Researcher: The target is a CheW-like domain-containing protein from Methylophaga sp.

Target sequence: MLFIPSDTSSDAYEAATTLEKAIEQAKPIANNKDWRTSDFQALIFDVQGLKLAIPLHDLNGILTWPEKSLPKIPGKPNWYSGLYSQGHQHTQVIDTGHIVLPSQYQNSKNKSQFIIAIANGKWGLACNKVESVVTLSPDDVRWRQHSGKRPWLAGTVLKQMCSILNIDELIKKF

Starting minibinder: QEKKKKAKLLKSFYIQLIIIFDDVDDAEFDGFKGLRKVAEKLFEAFFDFVERNNLSEKEVEKLAKKFMEAMFTLIERLEKQQ

Predicted structure:
Amino acid sequence: MLFIPSDTSSDAYEAATTLEKAIEQAKPIANNKDWRTSDFQALIFDVQGLKLAIPLHDLNGILTWPEKSLPKIPGKPNWYSGLYSQGHQHTQVIDTGHIVLPSQYQNSKNKSQFIIAIANGKWGLACNKVESVVTLSPDDVRWRQHSGKRPWLAGTVLKQMCSILNIDELIKKF
Amino acid sequence: QEKKKKAKLLKSFYIQLIIIFDDVDDAEFDGFKGLRKVAEKLFEAFFDFVERNNLSEKEVEKLAKKFMEAMFTLIERLEKQQ
């Protein structure tokens, strides 16, 4: 179930509303056993210029970055942004750019505005902008065949110019 | 405004090229056979990107230069692995 905090900006509200409608229509498709063999829906979002895609079956919600900073936890790695706690939502927020961007782009000072909740809300991916929900055909995806430099990468979609996340592998780095 | 928007699109495209080329590695395809296959798909993506965004001739030249830089870097990397 998507959860939208009360302090949502108009852009975040529109994105969240669009996502809710797409998820309601897409859930029967996204819950296919063989999701990589048939059309699937994915949320496109931006991390400091890199466009990422998360399959909707891996998505637990979109959170707005709180007006107050996230509490920092001493001793955590640089890629750990903090803990999002609001109501019963307790989500460990990850500096996505530190993990996914090529090293020469990892020093951006652009502020994150949203948190993409995953793994039943346990983890959250910091991002700069939520773009849209798209339907992807598996034939349009260049699927990664083997482990490489980027375990988090499931494949790339050249037509959309986005990288599809492998959430199961991404979580292992945490 | 329009200039800033297109600059963001070009940056986004270039970052994706880096990721794709880093992940072309060895285990997926035979050396130059894999390079040709990736290059063909990337050329299609480049052409589609130019059309979809109505890029000016100047913008196309900038993007083409970055595309070629990425291709030469990939070729050099693959030649070292041979």
């Amino acid at each position: 179930m998507l959860f939208i905090p009360s302090d949502t900006s108009s852009d975040a509200y529109e994105a969240a509303t669009t996502l809710e409608k797409a998820i309601e229509q897409a859930k029967p498709i996204a819950n296919n056993k063989d999701w990589r063999t048939s059309d699937f829906q994915a949320l496109i979002f931006d991390v400091q210029g890199l466009k990422l895609a998360i399959p909707l079956h891996d998505l637990n919600g979109i959170l707005t970055w709180p007006e107050k900073s996230l509490p920092k936890i001493p001793g955590k790695p640089n890629w750990y942004s903090g803990l999002y706690s609001q109501g019963h939502q307790h989500t460990q927020v990850i500096d996505t750019g530190h993990i996914v961007l090529p090293s020469q782009y990892q020093n951006s000072k652009n502020k994150s505005q949203f948190i993409i909740a995953i793994a039943n809300g346990k983890w959250g991916l910091a991002c700069n902008k939520v773009e849209s929900v798209v339907t992807l055909s598996p034939d349009d995806v260049r699927w990664r065949q083997h482990s490489g430099k980027r375990p988090w990468l499931a494949g790339t979609v050249l037509k959309q110019m986005c990288s599809i996340l492998n959430i199961d592998e991404l979580i292992k780095k945490f | 405004q329009e200039k800033k928007k297109k600059a963001k699109l070009l940056k986004s495209f270039y970052i994706q090229l880096i990721i794709i080329f880093d992940d072309v590695d060895d285990a997926e395809f035979d050396g130059f056979k894999g390079l040709r296959k990736v290059a063909e798909k990337l050329f299609e993506a480049f052409f589609d990107f130019v059309e979809r965004n109505n890029l000016s001739e100047k913008e196309v030249e900038k993007l083409a230069k970055k595309f070629m830089e990425a291709m030469f870097t990939l070729i050099e990397r693959l030649e070292k692995q041979q």

Modeller: All structures and binding changes here are computed predictions, not laboratory measurements.

Researcher: With the starting binder as the template, what does Q16N/D22S do?

Modeller: It ranks about the same. Binder Q16 hydrogen-bonds to target S163 and the backbone of K51 and M161. The shorter asparagine bonds to the target backbone at G49 and K51 instead. D22S removes a salt bridge to target R150, but the pose shifts and binder D26 takes it up, which may compensate. The template stays.

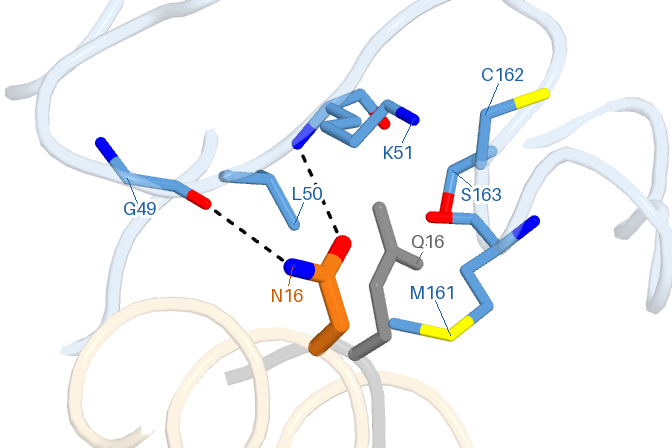
Q16N, with the old side chain gray, the new one orange, and target residues including G49, K51 and M161 blue. In every panel, a dashed line is a polar contact in that particular model; a bond that most other predictions lack is treated as absent in the text.

Researcher: And Q16N/V24A?

Modeller: It is predicted to be tolerated, without gain, so it isn't kept. Binder N16 again bonds to the backbone of target G49 and K51, suggesting that either amide can serve here. Binder position 24 only grazes target R142, as valine or alanine.

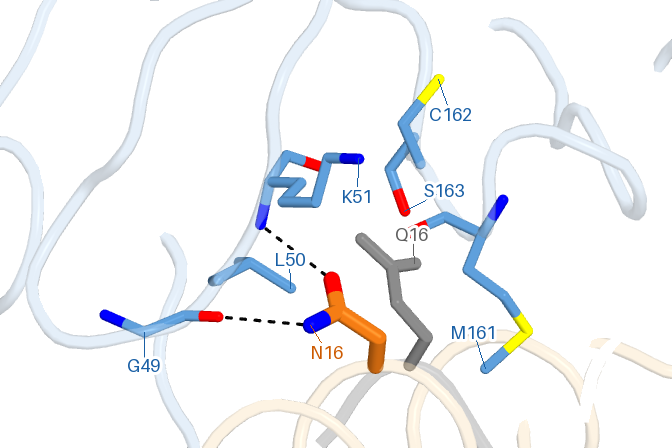
Q16N with target G49, L50, K51, M161, C162 and S163.

Researcher: What about L42Q, in the second helix?

Modeller: That ranks worse. Binder L42 rests against target L158, and a polar amide is probably a poorer partner for that leucine. The variant has no reliable pose to confirm this.

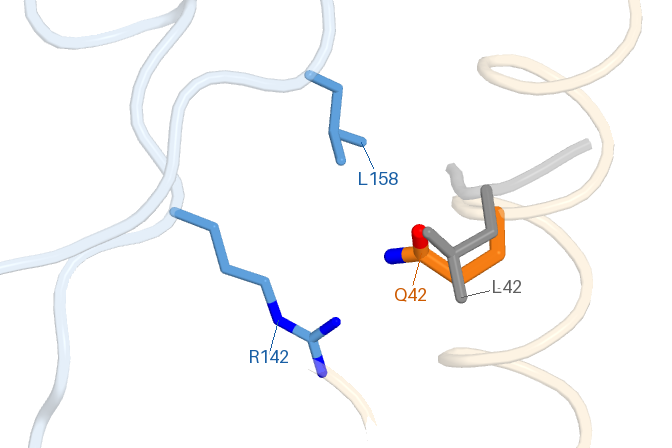
L42Q with target R142 and L158.

Researcher: How does A27V/R52E fare?

Modeller: It scores below the template and cannot be placed with confidence. Binder A27, in a loop, and R52, in the second helix, only brush target H146 and K159 respectively, so the contacts don't explain the drop.

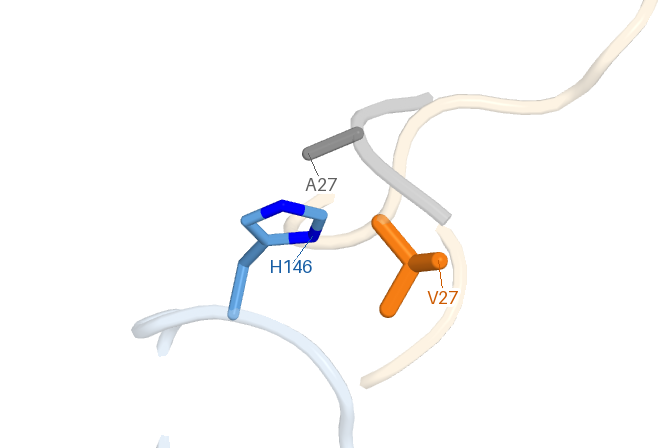
A27V with target H146, the variant laid onto the template's pose.

Researcher: What happens with S12A, in the first helix?

Modeller: It is predicted to bind worse, with an uncertain pose. Binder S12 hydrogen-bonds to the backbone of target G49. Alanine lacks the hydroxyl, so losing that bond is the likely cost.

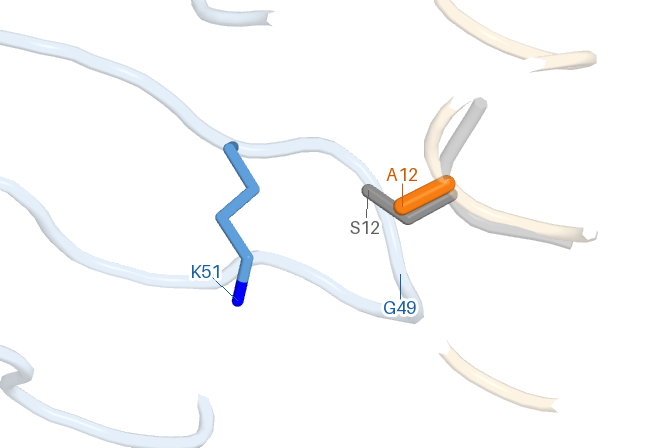
S12A with target G49 and K51.

Researcher: And Q16D?

Modeller: It is predicted to be damaging, and no dependable pose emerges. Aspartate is about the size of the tolerated asparagine, but its side chain is charged and cannot donate hydrogen bonds. The target backbone around K51 and M161 probably favors a neutral amide.

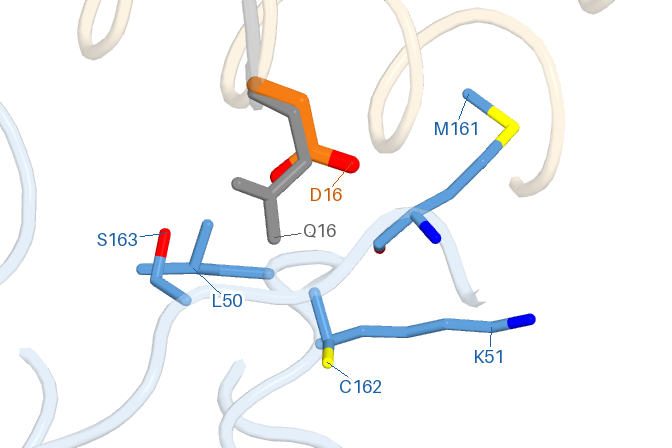
Q16D with target L50, K51, M161, C162 and S163.

Researcher: What does I19L/E28D do?

Modeller: It ranks worse, leaving the placement unclear. Binder I19 nestles against target L50, R150 and L153, while loop residue E28 hardly reaches target Q145 and H146. Leucine's different branching may spoil the fit, though neither mutation is isolated.

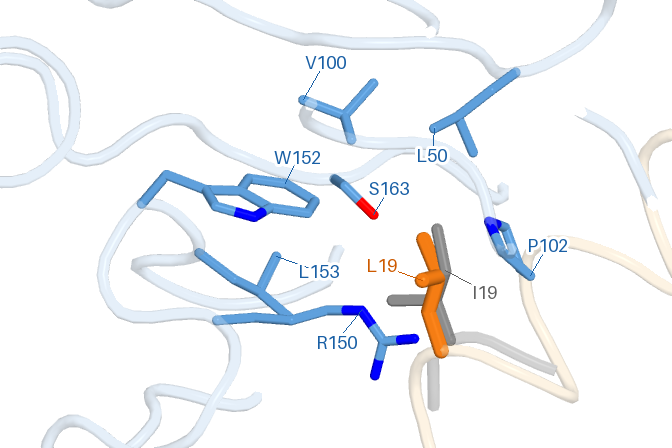
I19L amid target residues including L50, R150 and L153.

Researcher: And I19S/D22Y?

Modeller: This variant scores below the template. Serine offers little hydrophobic surface to target L50, and tyrosine cannot keep binder D22's salt bridge to target R150. Either could matter, and there is no trustworthy pose to inspect.

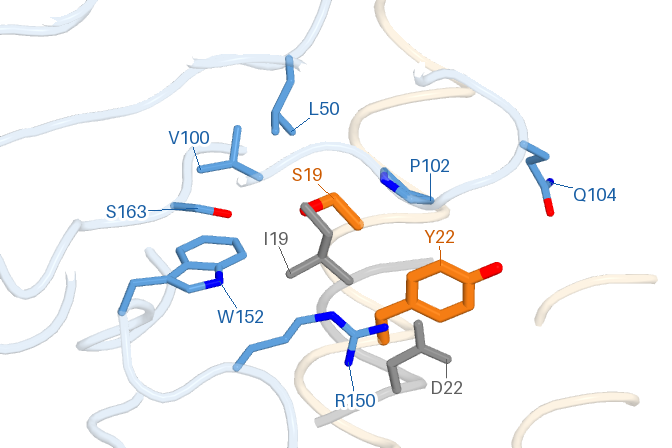
I19S/D22Y with target residues including L50, P102 and R150.

Researcher: What about I15V?

Modeller: It is predicted to bind worse. Binder I15 sits among target G49, L50, P102 and Y105. Valine is one carbon smaller and may underfill that patch, although its own contacts are uncertain.

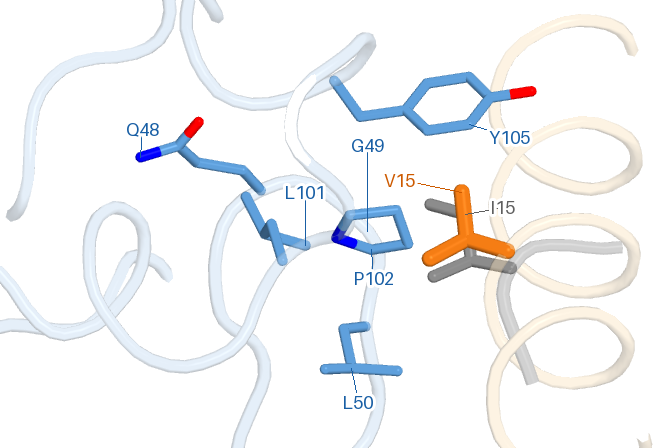
I15V with target residues including G49, L50, P102 and Y105.

Researcher: How does L17M compare?

Modeller: It ranks level with the template and isn't adopted. Both side chains merely skim target M161, which suggests a peripheral position. A new contact between binder D26 and target K149 brings no evident benefit.

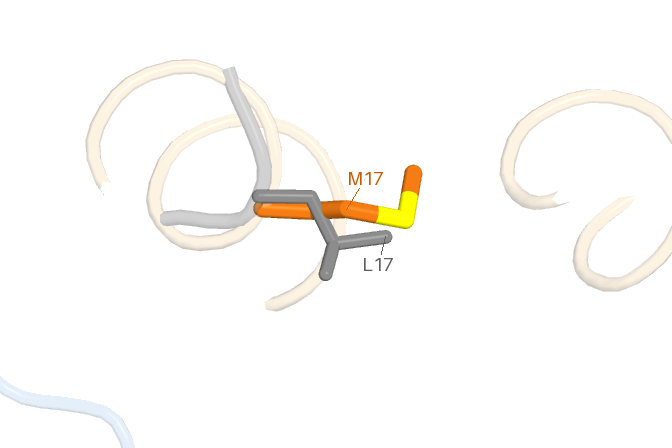
L17M, with no target residue near enough to draw.

Researcher: And Q16K?

Modeller: It ranks worse and has no convincing pose. Lysine can donate hydrogen bonds, but it is longer and charged. Since both charges fare badly at binder position 16, a neutral amide seems the better match for these target strands.

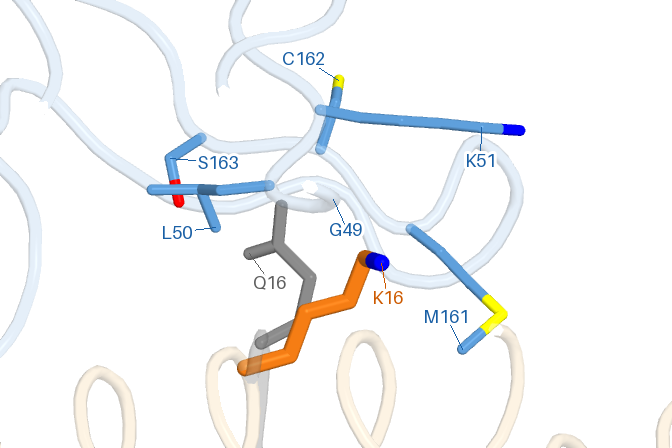
Q16K with target residues including K51, M161 and S163.

Researcher: What comes of I15T/K41Y?

Modeller: The pair is predicted to be damaging. Threonine brings a hydroxyl to where binder I15 meets target L50, P102 and Y105, and tyrosine puts a ring where binder K41 lies along target L158. The pose is unresolved and the effects can't be separated, though I15V makes position 15 a suspect.

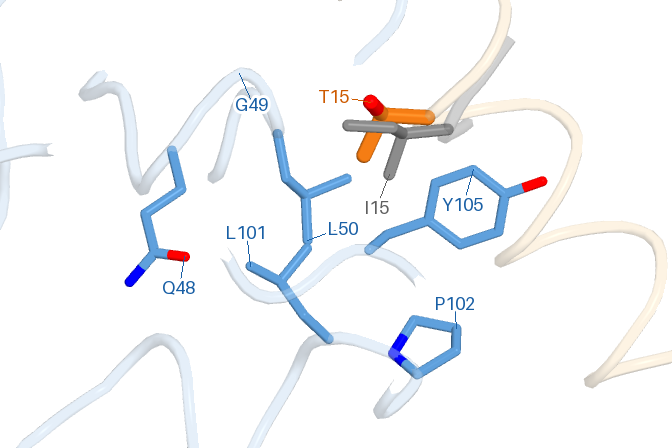
I15T with target residues including L50, P102 and Y105.

Researcher: What about E69K/T73D, in the third helix?

Modeller: It ranks far better and becomes the template. Neither original residue holds a steady contact with the target. Binder K69 now lies against target L158, perhaps using its long hydrocarbon stem, while D73 still has no lasting partner. Binder I19 also gains contact with target W152. The lysine is a plausible contributor, but the credit belongs to the pair.

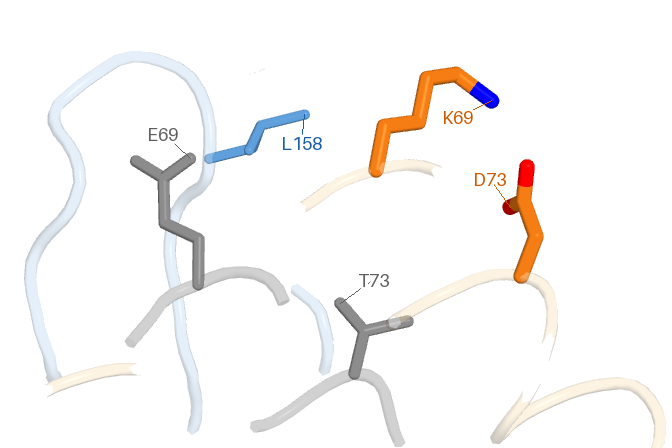
E69K/T73D with target L158, the old binder laid onto the new pose.

Researcher: On that template, what does F13Y/A27I do?

Modeller: It is predicted to bind better, and both mutations are carried forward. Binder position 13 leans on target M161 with either ring. Position 27 gives up its contact with target H146, and binder D26 loses its hold on target G148 and K149. These contacts don't account for the gain.

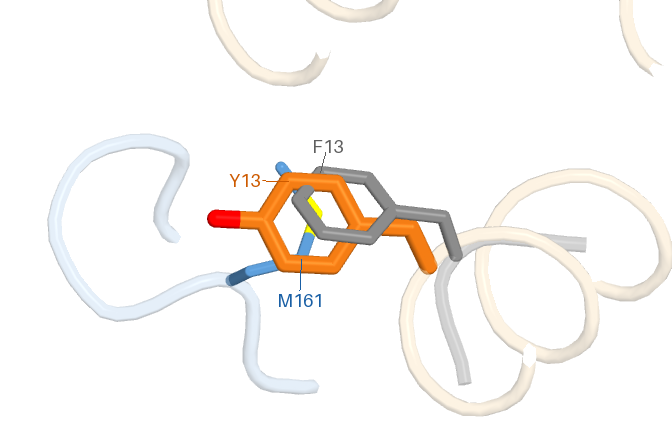
F13Y with target M161.

Researcher: And S12Y/D23P?

Modeller: It scores far below the template, with no reliable placement. Binder D23 forms a salt bridge with target R144 and bonds to the K149 backbone. Proline removes that charge and may distort the first helix, while tyrosine replaces the small serine bonded to target G49. Both could contribute.

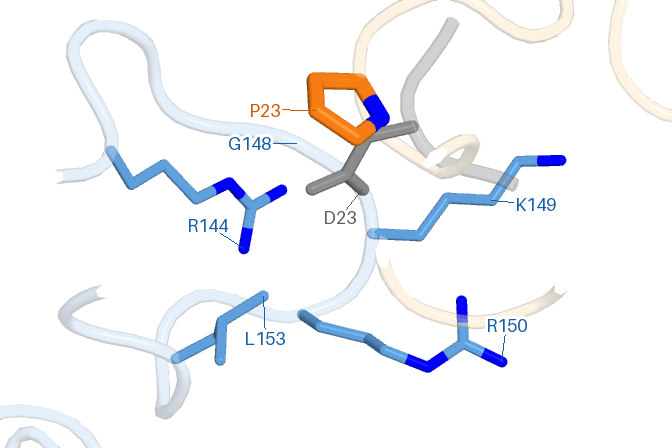
D23P with target residues including R144, K149 and R150.

Researcher: What about S12Y/Y13F?

Modeller: It ranks far worse. Binder Y12 spreads over target G49, L50, K51 and M161 and bonds to the M161 backbone, and F13 still touches that methionine. However, binder Q16 loses its packing against target M161 and C162, and binder K65 its bond to the target's K159 backbone. The bulky Y12 may crowd Q16, though reverting position 13 could also cost something.

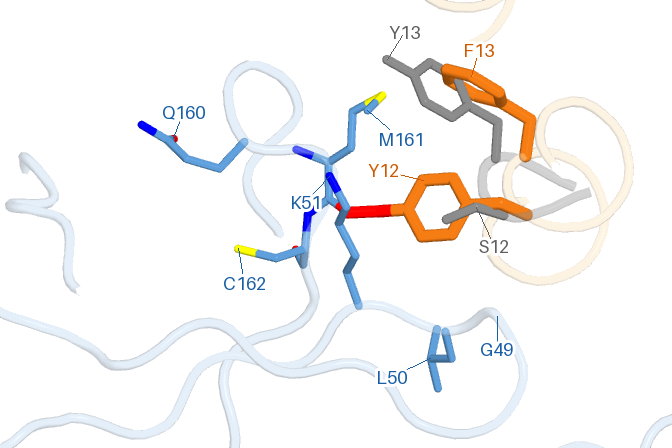
S12Y/Y13F with target residues including G49, K51 and M161.

Researcher: How does S12N fare?

Modeller: It scores above the template and replaces it. Where serine bonded to the backbone of target G49, asparagine bonds to that of K51 and M161 and rests against K51. Its amide can both donate and accept hydrogen bonds, which probably suits exposed strand backbone. Binder K11 also gains a bond to the target's Q48 backbone, while binder I20 parts from target T156.

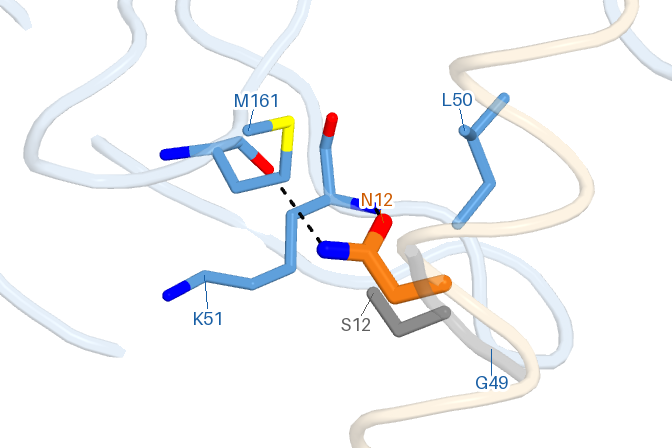
S12N with target G49, L50, K51 and M161.

Researcher: And I18T/D25E?

Modeller: It is predicted to bind far worse. Binder T18 keeps isoleucine's contact with target P102 and adds Y105, while position 25 has no steady contact either way. But the pose shifts: binder K11 and Y14 leave target Y105, and binder K65 loses its bond to the target's K159 backbone. A smaller, more polar residue may seat the helix differently, though I18T is not isolated.

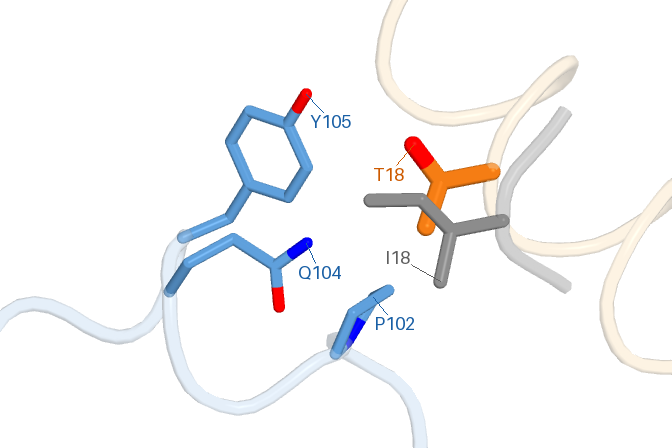
I18T with target P102, Q104 and Y105.

Researcher: Which design is best overall?

Modeller: The one carrying S12N/F13Y/A27I/E69K/T73D, which ranks far better than the start.

Final sequence: QEKKKKAKLLKNYYIQLIIIFDDVDDIEFDGFKGLRKVAEKLFEAFFDFVERNNLSEKEVEKLAKKFMKAMFDLIERLEKQQ

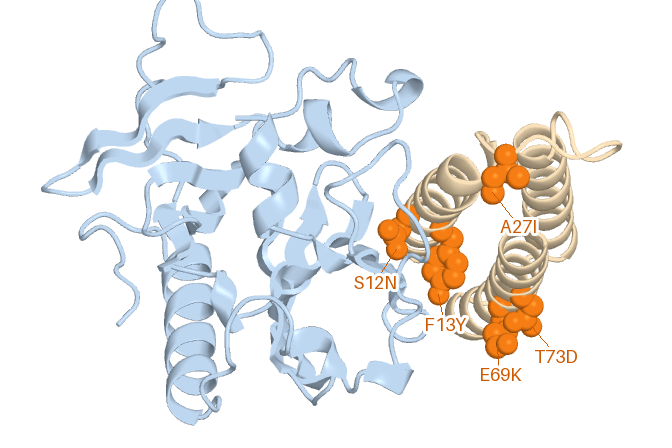
The final complex, with the target pale blue, the binder pale orange, and side chains that differ from the start as orange spheres.

Researcher: What does this target want from a binder?

Modeller: The predictions favor a first helix with neutral amides at positions 12 and 16, bonding to the backbone of target K51 and M161. Beside them, they favor isoleucines at 15, 18 and 19, covering the hydrophobic patch around target L50, P102 and Y105. Binder D22 pairs with target R150, although D26 may substitute, and binder D23 lies against target R144.

Target L158 and M161 appear to suit long or aromatic side chains. Binder Y13 and M68 cover the methionine, and K69 and F72 the leucine, while binder E79 forms a salt bridge with target R142. Positions 68, 72 and 79 are supported only by the modelled structure, and E69K/T73D and F13Y/A27I are favored as pairs.

The predictions argue against a charge at binder position 16, alanine at 12, a smaller residue at 15 and glutamine at 42. Variants with tyrosine at 12, threonine at 18, a replacement for I19 or proline at 23 also rank worse, though each carries another mutation that may share the blame.